This lecture works through a nanobody against the DUF4214 domain-containing protein from *Paenibacillus flagellatus*. Both chains are numbered sequentially from their first residue.

Target: MGMRIYETLQGLMRLEGEEFVAEAYRQLLDREADPVGMEHHLNLLCGGATKANIIIGLMLGAEAAVYYSQR

Starting nanobody: EVQLVESGGGLVQPGGSLRLSCAASGYTSGIIITGWYRQAPGKGREFVAAIFITDETDYADSVKGRFTISRDNSKNTVYLQMNSLRAEDTAVYYCAAFAKRHKSKAYWGQGTQVTVSS

The predicted pose of the binder on its target:
Amino acid sequence: MGMRIYETLQGLMRLEGEEFVAEAYRQLLDREADPVGMEHHLNLLCGGATKANIIIGLMLGAEAAVYYSQR
Amino acid sequence: EVQLVESGGGLVQPGGSLRLSCAASGYTSGIIITGWYRQAPGKGREFVAAIFITDETDYADSVKGRFTISRDNSKNTVYLQMNSLRAEDTAVYYCAAFAKRHKSKAYWGQGTQVTVSS
Repeated sequence: MGMRIYETLQGLMRLEGEEFVAEAYRQLLDREADPVGMEHHLNLLCGGATKANIIIGLMLGAEAAVYYSQR
Repeated sequence: EVQLVESGGGLVQPGGSLRLSCAASGYTSGIIITGWYRQAPGKGREFVAAIFITDETDYADSVKGRFTISRDNSKNTVYLQMNSLRAEDTAVYYCAAFAKRHKSKAYWGQGTQVTVSS
């Protein structure tokens, strides 16, 4: 399992913008990004969020961001 | 279960350097990202830097060029080399590890204080 996730991340980190977000949804959530989710994450990237920030958020969901701010 | 222990914090003058360490123990095989966050008094926790299992790295804009994240896999340890420290870097620094298994999970260390006194 570590080998497959490793290769997935290698591929993902080579992508930018919309392609990055779309592939992150497919790989991390096993679904296509909806238009609202795509726009949201593109706005985060434009605002200075890193690829790590996007990946962590998708892995843990919106509720994890609340945990960081309140804990 | 994963345990993270930070070390290396302390008091330093502006322009100085510190190296933080984050030692991971327990069941670490699912961790895909390890990173550093910091929290200054009266502020929210903010992202500082992260390193992926692929060795790719990310940094907050405020620390680019001054901080370097690295990993020693033989020691299950991630480092944050902090150079050219400024008063605004004063914070509690937390190590975090993000695992992807059947469910995604975040693990946090206890935090280590970094104080940059002018």

Every structure and every outcome below is a computational prediction of binding; none of it comes from an assay.

We begin with T54S. T54 sits in CDR2 of the binder, where it packs against Y6 and Q10 of the target. The swap keeps the hydroxyl and removes a methyl group. When T54S is applied, predicted contact with the target should weaken. S54 still reaches Y6 but loses Q10, and the neighbouring I53 lets go of the target's L9, while F47 picks up T50. The likely reason is simple: serine has less nonpolar surface to offer. The starting design stays the current lead.

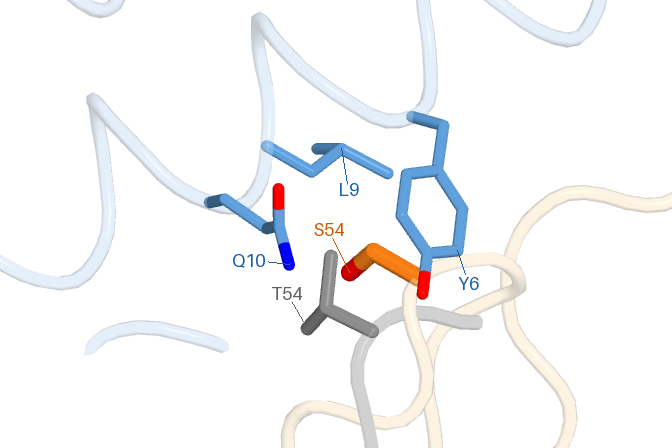
Close-up of T54S near target residues Y6, L9 and Q10, with the old side chain in gray, the new one in orange and the target in blue. Dashes in these pictures mark polar contacts in a single prediction; the text follows the consensus of the predictions, so the two can differ.

The next mutant is I32F, in CDR1. I32 lies against I5, L9 and M59 of the target, an entirely nonpolar neighbourhood, and the swap puts an aromatic ring there. Note re I32F: it is predicted to weaken affinity for the target. Yet F32 keeps all three contacts and adds L28 and I55, and the binder's K100 gains a salt bridge to the target's D30. The contacts therefore don't explain the result. Perhaps the bulkier ring fits less comfortably, but that is a guess. The lead is unchanged.

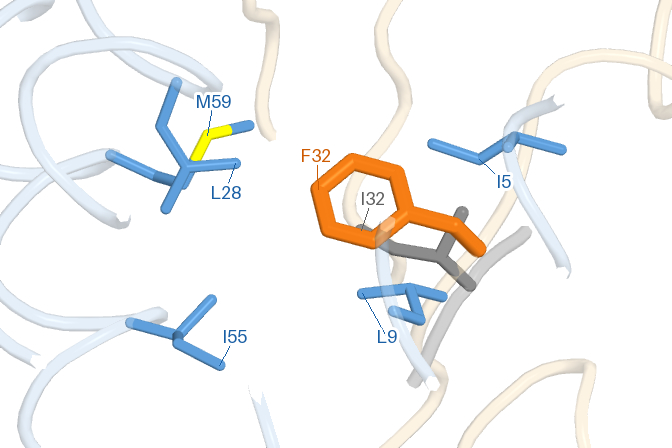
Close-up of I32F with target residues I5, L9, L28, I55 and M59.

Now D58R, in CDR2. D58 packs on the target's T50 and A52, and its side chain hydrogen-bonds to the backbone of K51 and A52. The swap replaces a short acid with a long, positively charged side chain. With D58R, the binder is predicted to hold the target far less firmly. The model no longer settles on a trustworthy arrangement of the two proteins, so there are no new contacts to read. Reversing the charge beside the target's own K51 probably hurts, along with losing the aspartate's hydrogen bonds. D58 stays.

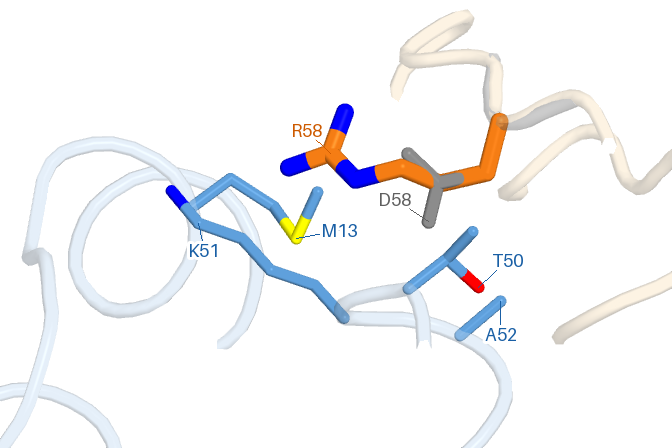
Close-up of D58R, with the variant laid onto the earlier design's pose, near target residues M13, T50, K51 and A52.

Turn to CDR3 and the mutant S104N. S104 packs on the target's M59, and its side chain hydrogen-bonds to that residue's backbone. Asparagine is also polar, but larger. In terms of binding the target, S104N presumably makes the binder superior to the current lead. N104 shows the same packing and the same hydrogen bond, so the list of contacts does not account for the gain. A larger polar side chain may simply cover M59 better while keeping the bond. S104N is carried forward, and the design that contains it is now the current lead.

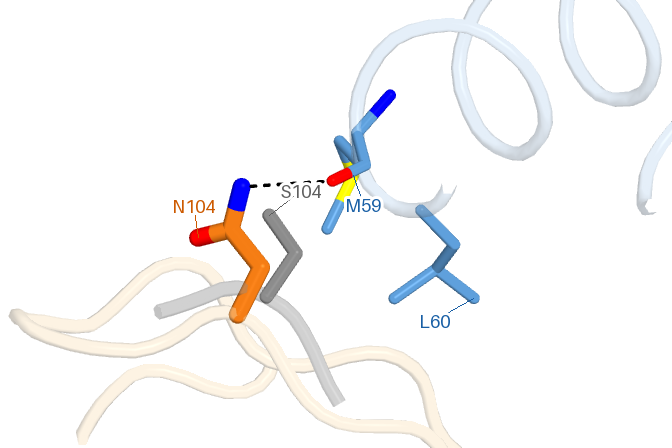
Close-up of S104N with target residues M59 and L60.

On that background we try F98Y, also in CDR3. F98 packs on I56 and L60 of the target, and the swap adds a single hydroxyl to the ring. When F98Y is applied, predicted contact with the target should weaken greatly. Y98 still packs on both I56 and L60, although the binder's K100 loses L28. A plausible reading is that the added polar group is poorly suited to such nonpolar surroundings. F98 is retained.

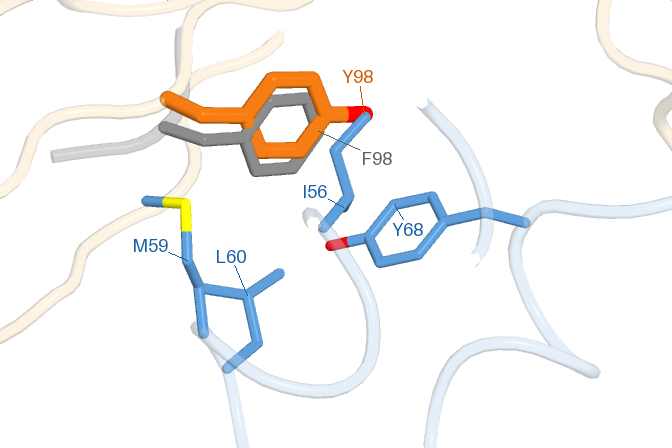
Close-up of F98Y with target residues I56, M59, L60 and Y68.

T54S now comes back, this time in the presence of N104. In the current lead, T54 packs on the target's Y6 and L9. Note re T54S: it is predicted to weaken affinity for the target, and by a large margin. S54 keeps Y6 but loses L9, and I53 beside it gives up its own contact with Y6. As in the first mutant, the missing methyl group is the likely cause, since it leaves less surface to pack. T54 remains in the lead.

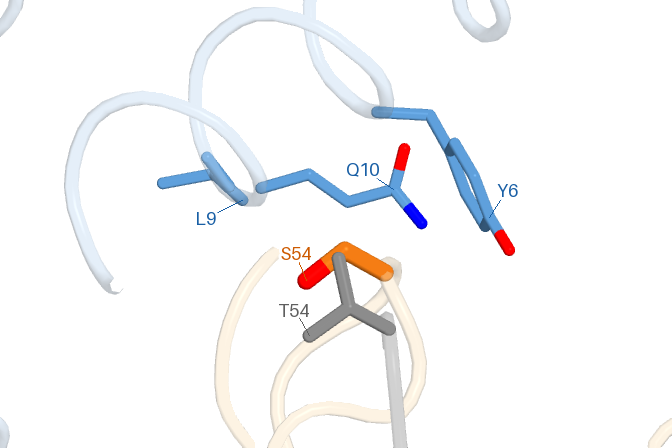
Close-up of T54S on the newer design, with target residues Y6, L9 and Q10.

Next is K100Q, in CDR3. K100 lays its side chain across I5 and L28 of the target. Glutamine is shorter and carries no charge. With K100Q, the binder is predicted to hold the target less firmly. Q100 keeps I5 and gains a hydrogen bond to Y68, but it no longer reaches L28. The new bond evidently doesn't compensate in the prediction, perhaps because lysine's longer nonpolar stretch covers more of this surface. K100 stays.

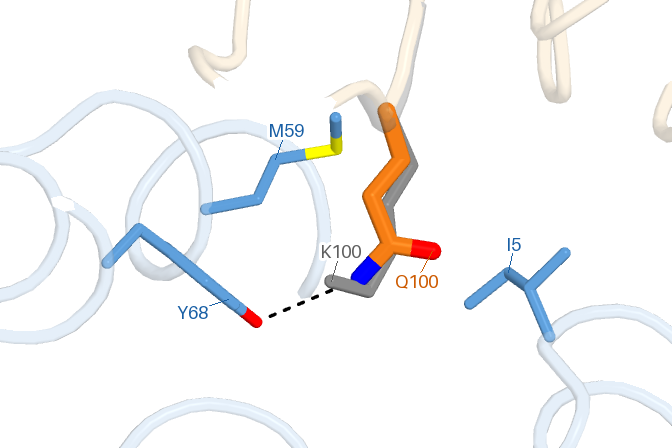
Close-up of K100Q, with the old binder laid onto the new pose, near target residues I5, M59 and Y68.

The mutant A106Y swaps the smallest kind of side chain for a large aromatic one near the end of CDR3. A106 sits close to the target's L60 but makes almost no contact with it. In terms of binding the target, A106Y presumably makes the binder far inferior to the current lead. Y106 does gain contacts of its own, packing on M59 and L60 and hydrogen-bonding to the backbone of L60, and F98 picks up M59. But the whole binder shifts. I53 loses L9, K100 loses L28, and N104 loses its hydrogen bond to M59. The bulk of tyrosine probably forces this rearrangement. The lead keeps A106.

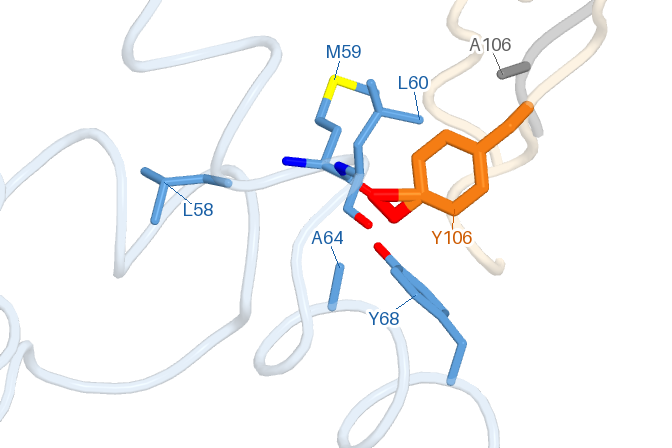
Close-up of A106Y with target residues L58, M59, L60, A64 and Y68.

One position earlier comes K105R. K105 only grazes L60 of the target, and the swap preserves its positive charge. When K105R is applied, predicted contact with the target should weaken. R105 grazes L60 just as K105 did, and no other contact changes, so nothing at the interface explains the drop. It is better to say so than to invent a cause. K105 stays.

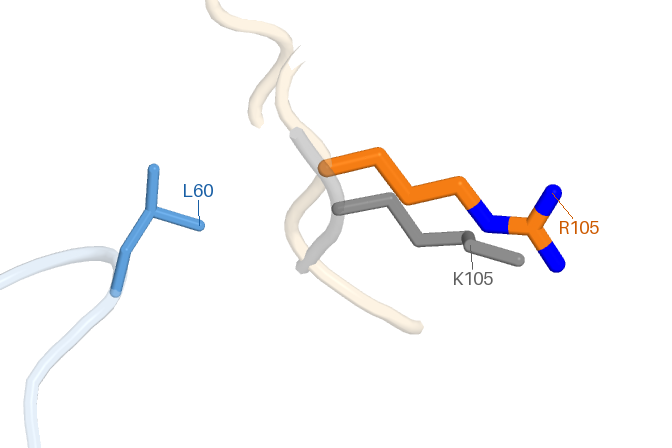
Close-up of K105R with target residue L60.

Back in CDR1, the mutant is I33T. I33 packs on the target's I55 and I56, and the swap exchanges a greasy side chain for a smaller one bearing a hydroxyl. Note re I33T: it is predicted to weaken affinity for the target severely. T33 loses I55 and has only a marginal touch on I56; F98 gains M59, which is not enough to offset the damage. Two isoleucines call for a nonpolar partner, and threonine is probably both too small and too polar. I33 is kept.

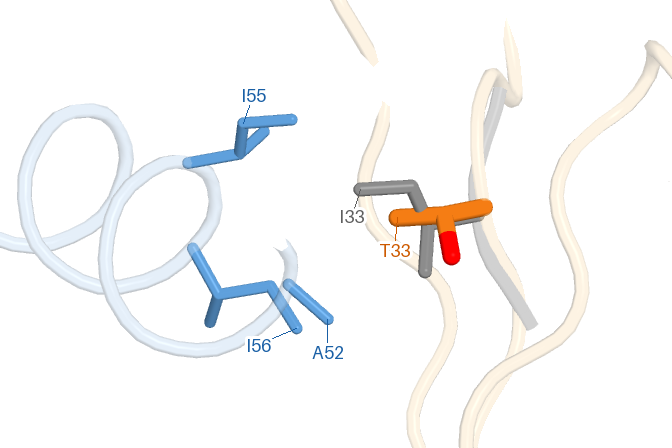
Close-up of I33T with target residues A52, I55 and I56.

Now N104F, which revisits the position changed earlier. N104 packs on the target's M59 and hydrogen-bonds to its backbone. Phenylalanine can pack but has no side-chain group for that bond. With N104F, the binder is predicted to hold the target less firmly. F104 packs on M59 and L28, the hydrogen bond disappears, and K100 loses both I5 and L28. The likely cost is the lost bond, perhaps together with the crowding of K100. N104 stays in the lead.

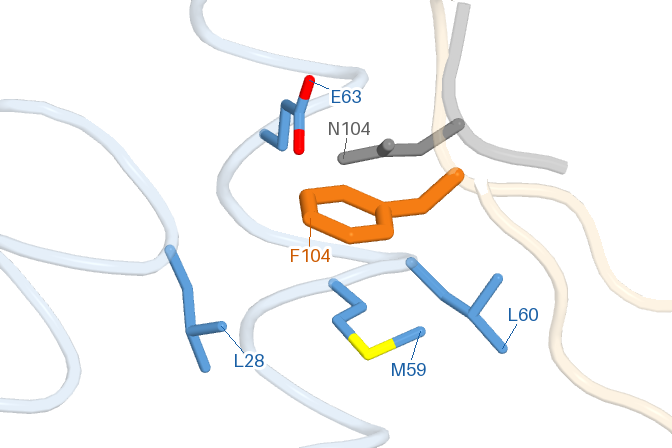
Close-up of N104F with target residues L28, M59, L60 and E63.

The next mutant, E56D, is in CDR2. E56 packs on the target's M13, and the swap shortens the side chain while keeping its negative charge. In terms of binding the target, E56D presumably makes the binder superior to the current lead. D56 packs on M13 just as E56 did, so the contacts give no explanation. A shorter acid may fit this spot more easily, but that is only an inference. E56D is carried forward, and the current lead now holds both N104 and D56.

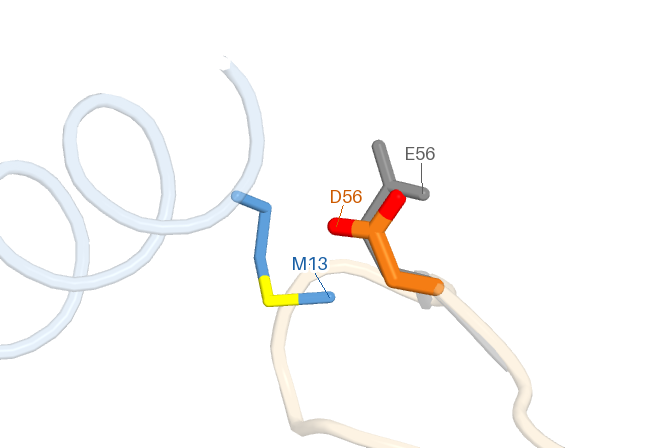
Close-up of E56D with target residue M13.

The same position is then tested with D56L. D56 packs on M13, and leucine, nonpolar like methionine, looks like a natural partner for it. When D56L is applied, predicted contact with the target should weaken greatly. L56 does pack on M13, while T54 nearby loses L9. Since the contact with M13 survives, packing there is not the whole story, and the missing negative charge may matter. D56 remains.

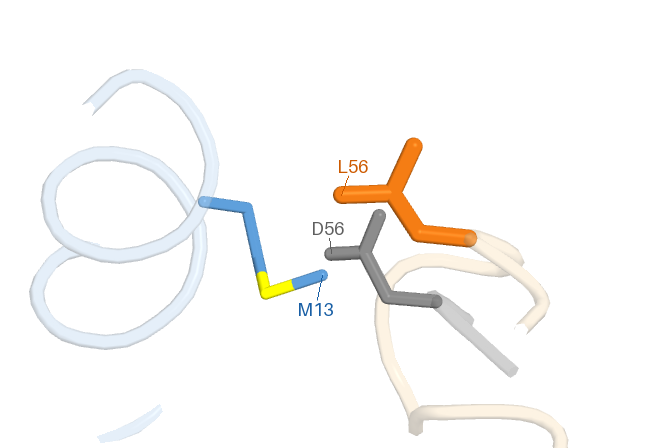
Close-up of D56L with target residue M13.

N104F is repeated, now alongside D56. N104 still packs on M59 and hydrogen-bonds to its backbone. Note re N104F: it is predicted to weaken affinity for the target, this time by a large margin. F104 packs on M59 and Y68, and K103 also gains Y68, but the hydrogen bond is gone again and K100 again loses L28. Extra aromatic contact does not seem to replace the polar link. N104 is retained.

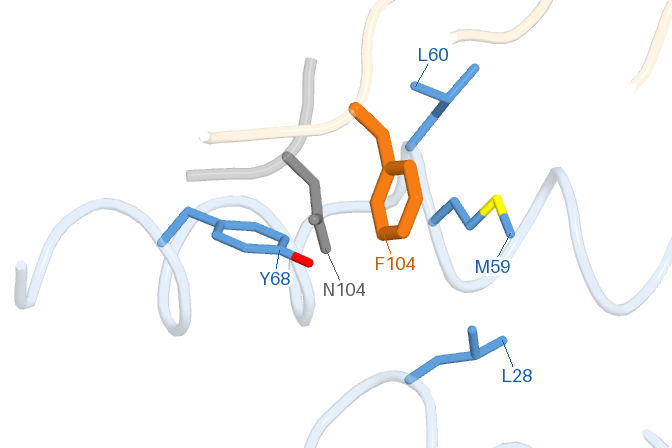
Close-up of N104F on the newer design, with target residues L28, M59, L60 and Y68.

Y59P concerns a CDR2 residue at the margin of the interface, where Y59 scarcely meets the target's T50. With Y59P, the binder is predicted to hold the target about as firmly as before. P59 has the same faint contact, D58 gains a hydrogen bond to the backbone of K51, and T54 loses Q10. A residue that touches so little probably has little to lose. The swap isn't carried forward, so Y59 stays.

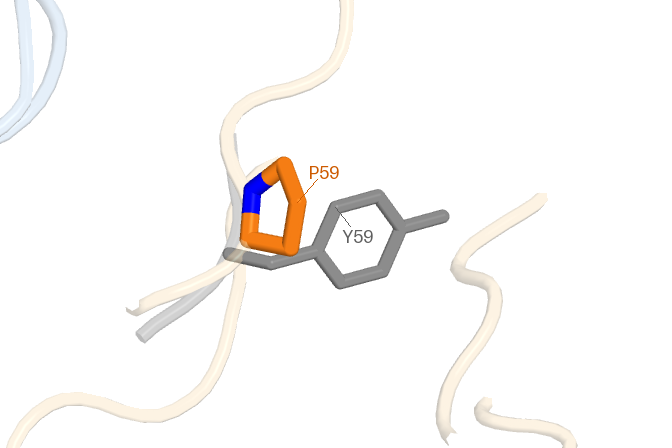
Close-up of Y59P, where no target residue is near enough to be drawn.

N104L puts an aliphatic side chain where N104 packs on M59 and hydrogen-bonds to its backbone. In terms of binding the target, N104L presumably makes the binder far inferior to the current lead. L104 packs on M59 and L60, but the hydrogen bond is lost, the binder shifts, I33 loses I55 and K100 loses L28. As with phenylalanine, nonpolar packing apparently doesn't make up for the lost polar contact. N104 stays.

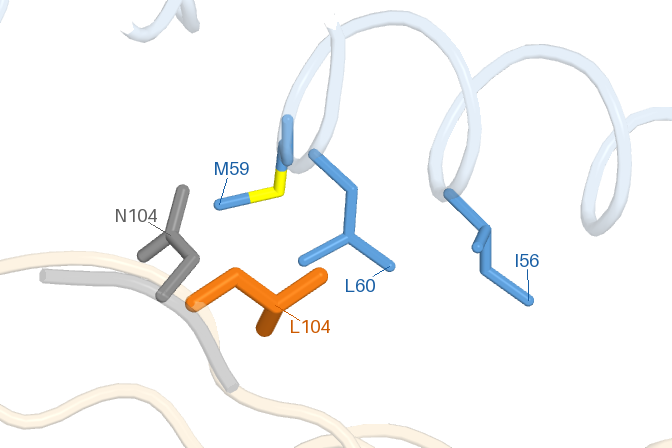
Close-up of N104L, with the old binder laid onto the new pose, near target residues I56, M59 and L60.

The best design overall is therefore the starting nanobody with S104N/E56D, and it is predicted to bind far better than the start.

Final nanobody: EVQLVESGGGLVQPGGSLRLSCAASGYTSGIIITGWYRQAPGKGREFVAAIFITDDTDYADSVKGRFTISRDNSKNTVYLQMNSLRAEDTAVYYCAAFAKRHKNKAYWGQGTQVTVSS

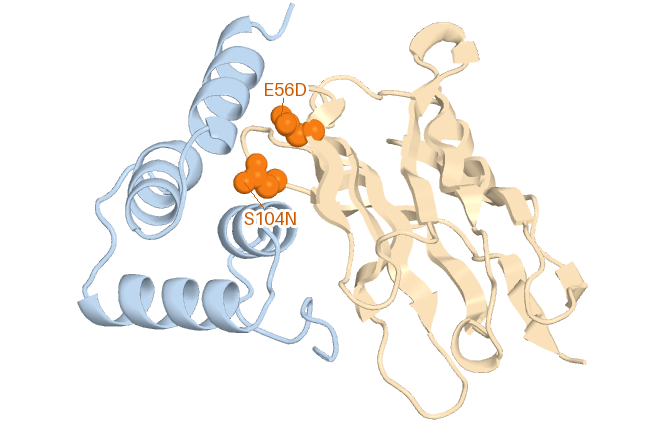
The whole final complex, with the target in pale blue, the binder in pale orange and the side chains that differ from the start as orange spheres.

What does this target want from a binder? Its surface here is largely nonpolar, and the predictions favor matching it with well-fitted nonpolar side chains: isoleucine at 33 against I55 and I56, isoleucine rather than phenylalanine at 32, and a phenylalanine without a hydroxyl at 98. F52 and I53 also pack on this surface, but no swap tests them. At 54, threonine is favored over serine on both backgrounds.

Polar groups pay off in particular places. Position 104 favors a side chain that can hydrogen-bond to the backbone of M59, with asparagine ahead of serine and both phenylalanine and leucine predicted to be worse. Position 58 favors an acid by K51 and A52, and arginine there should be avoided. Position 56 favors a short acid over a longer one, and either over leucine. At 100, lysine is preferred to glutamine.

Finally, avoid bulk at 106, where tyrosine displaces the binder, and leave K105 alone, though the reason is unclear. Position 59 appears tolerant. A broader lesson is that added contacts do not guarantee a better prediction: I32F, A106Y and N104F all gain some and still fall behind.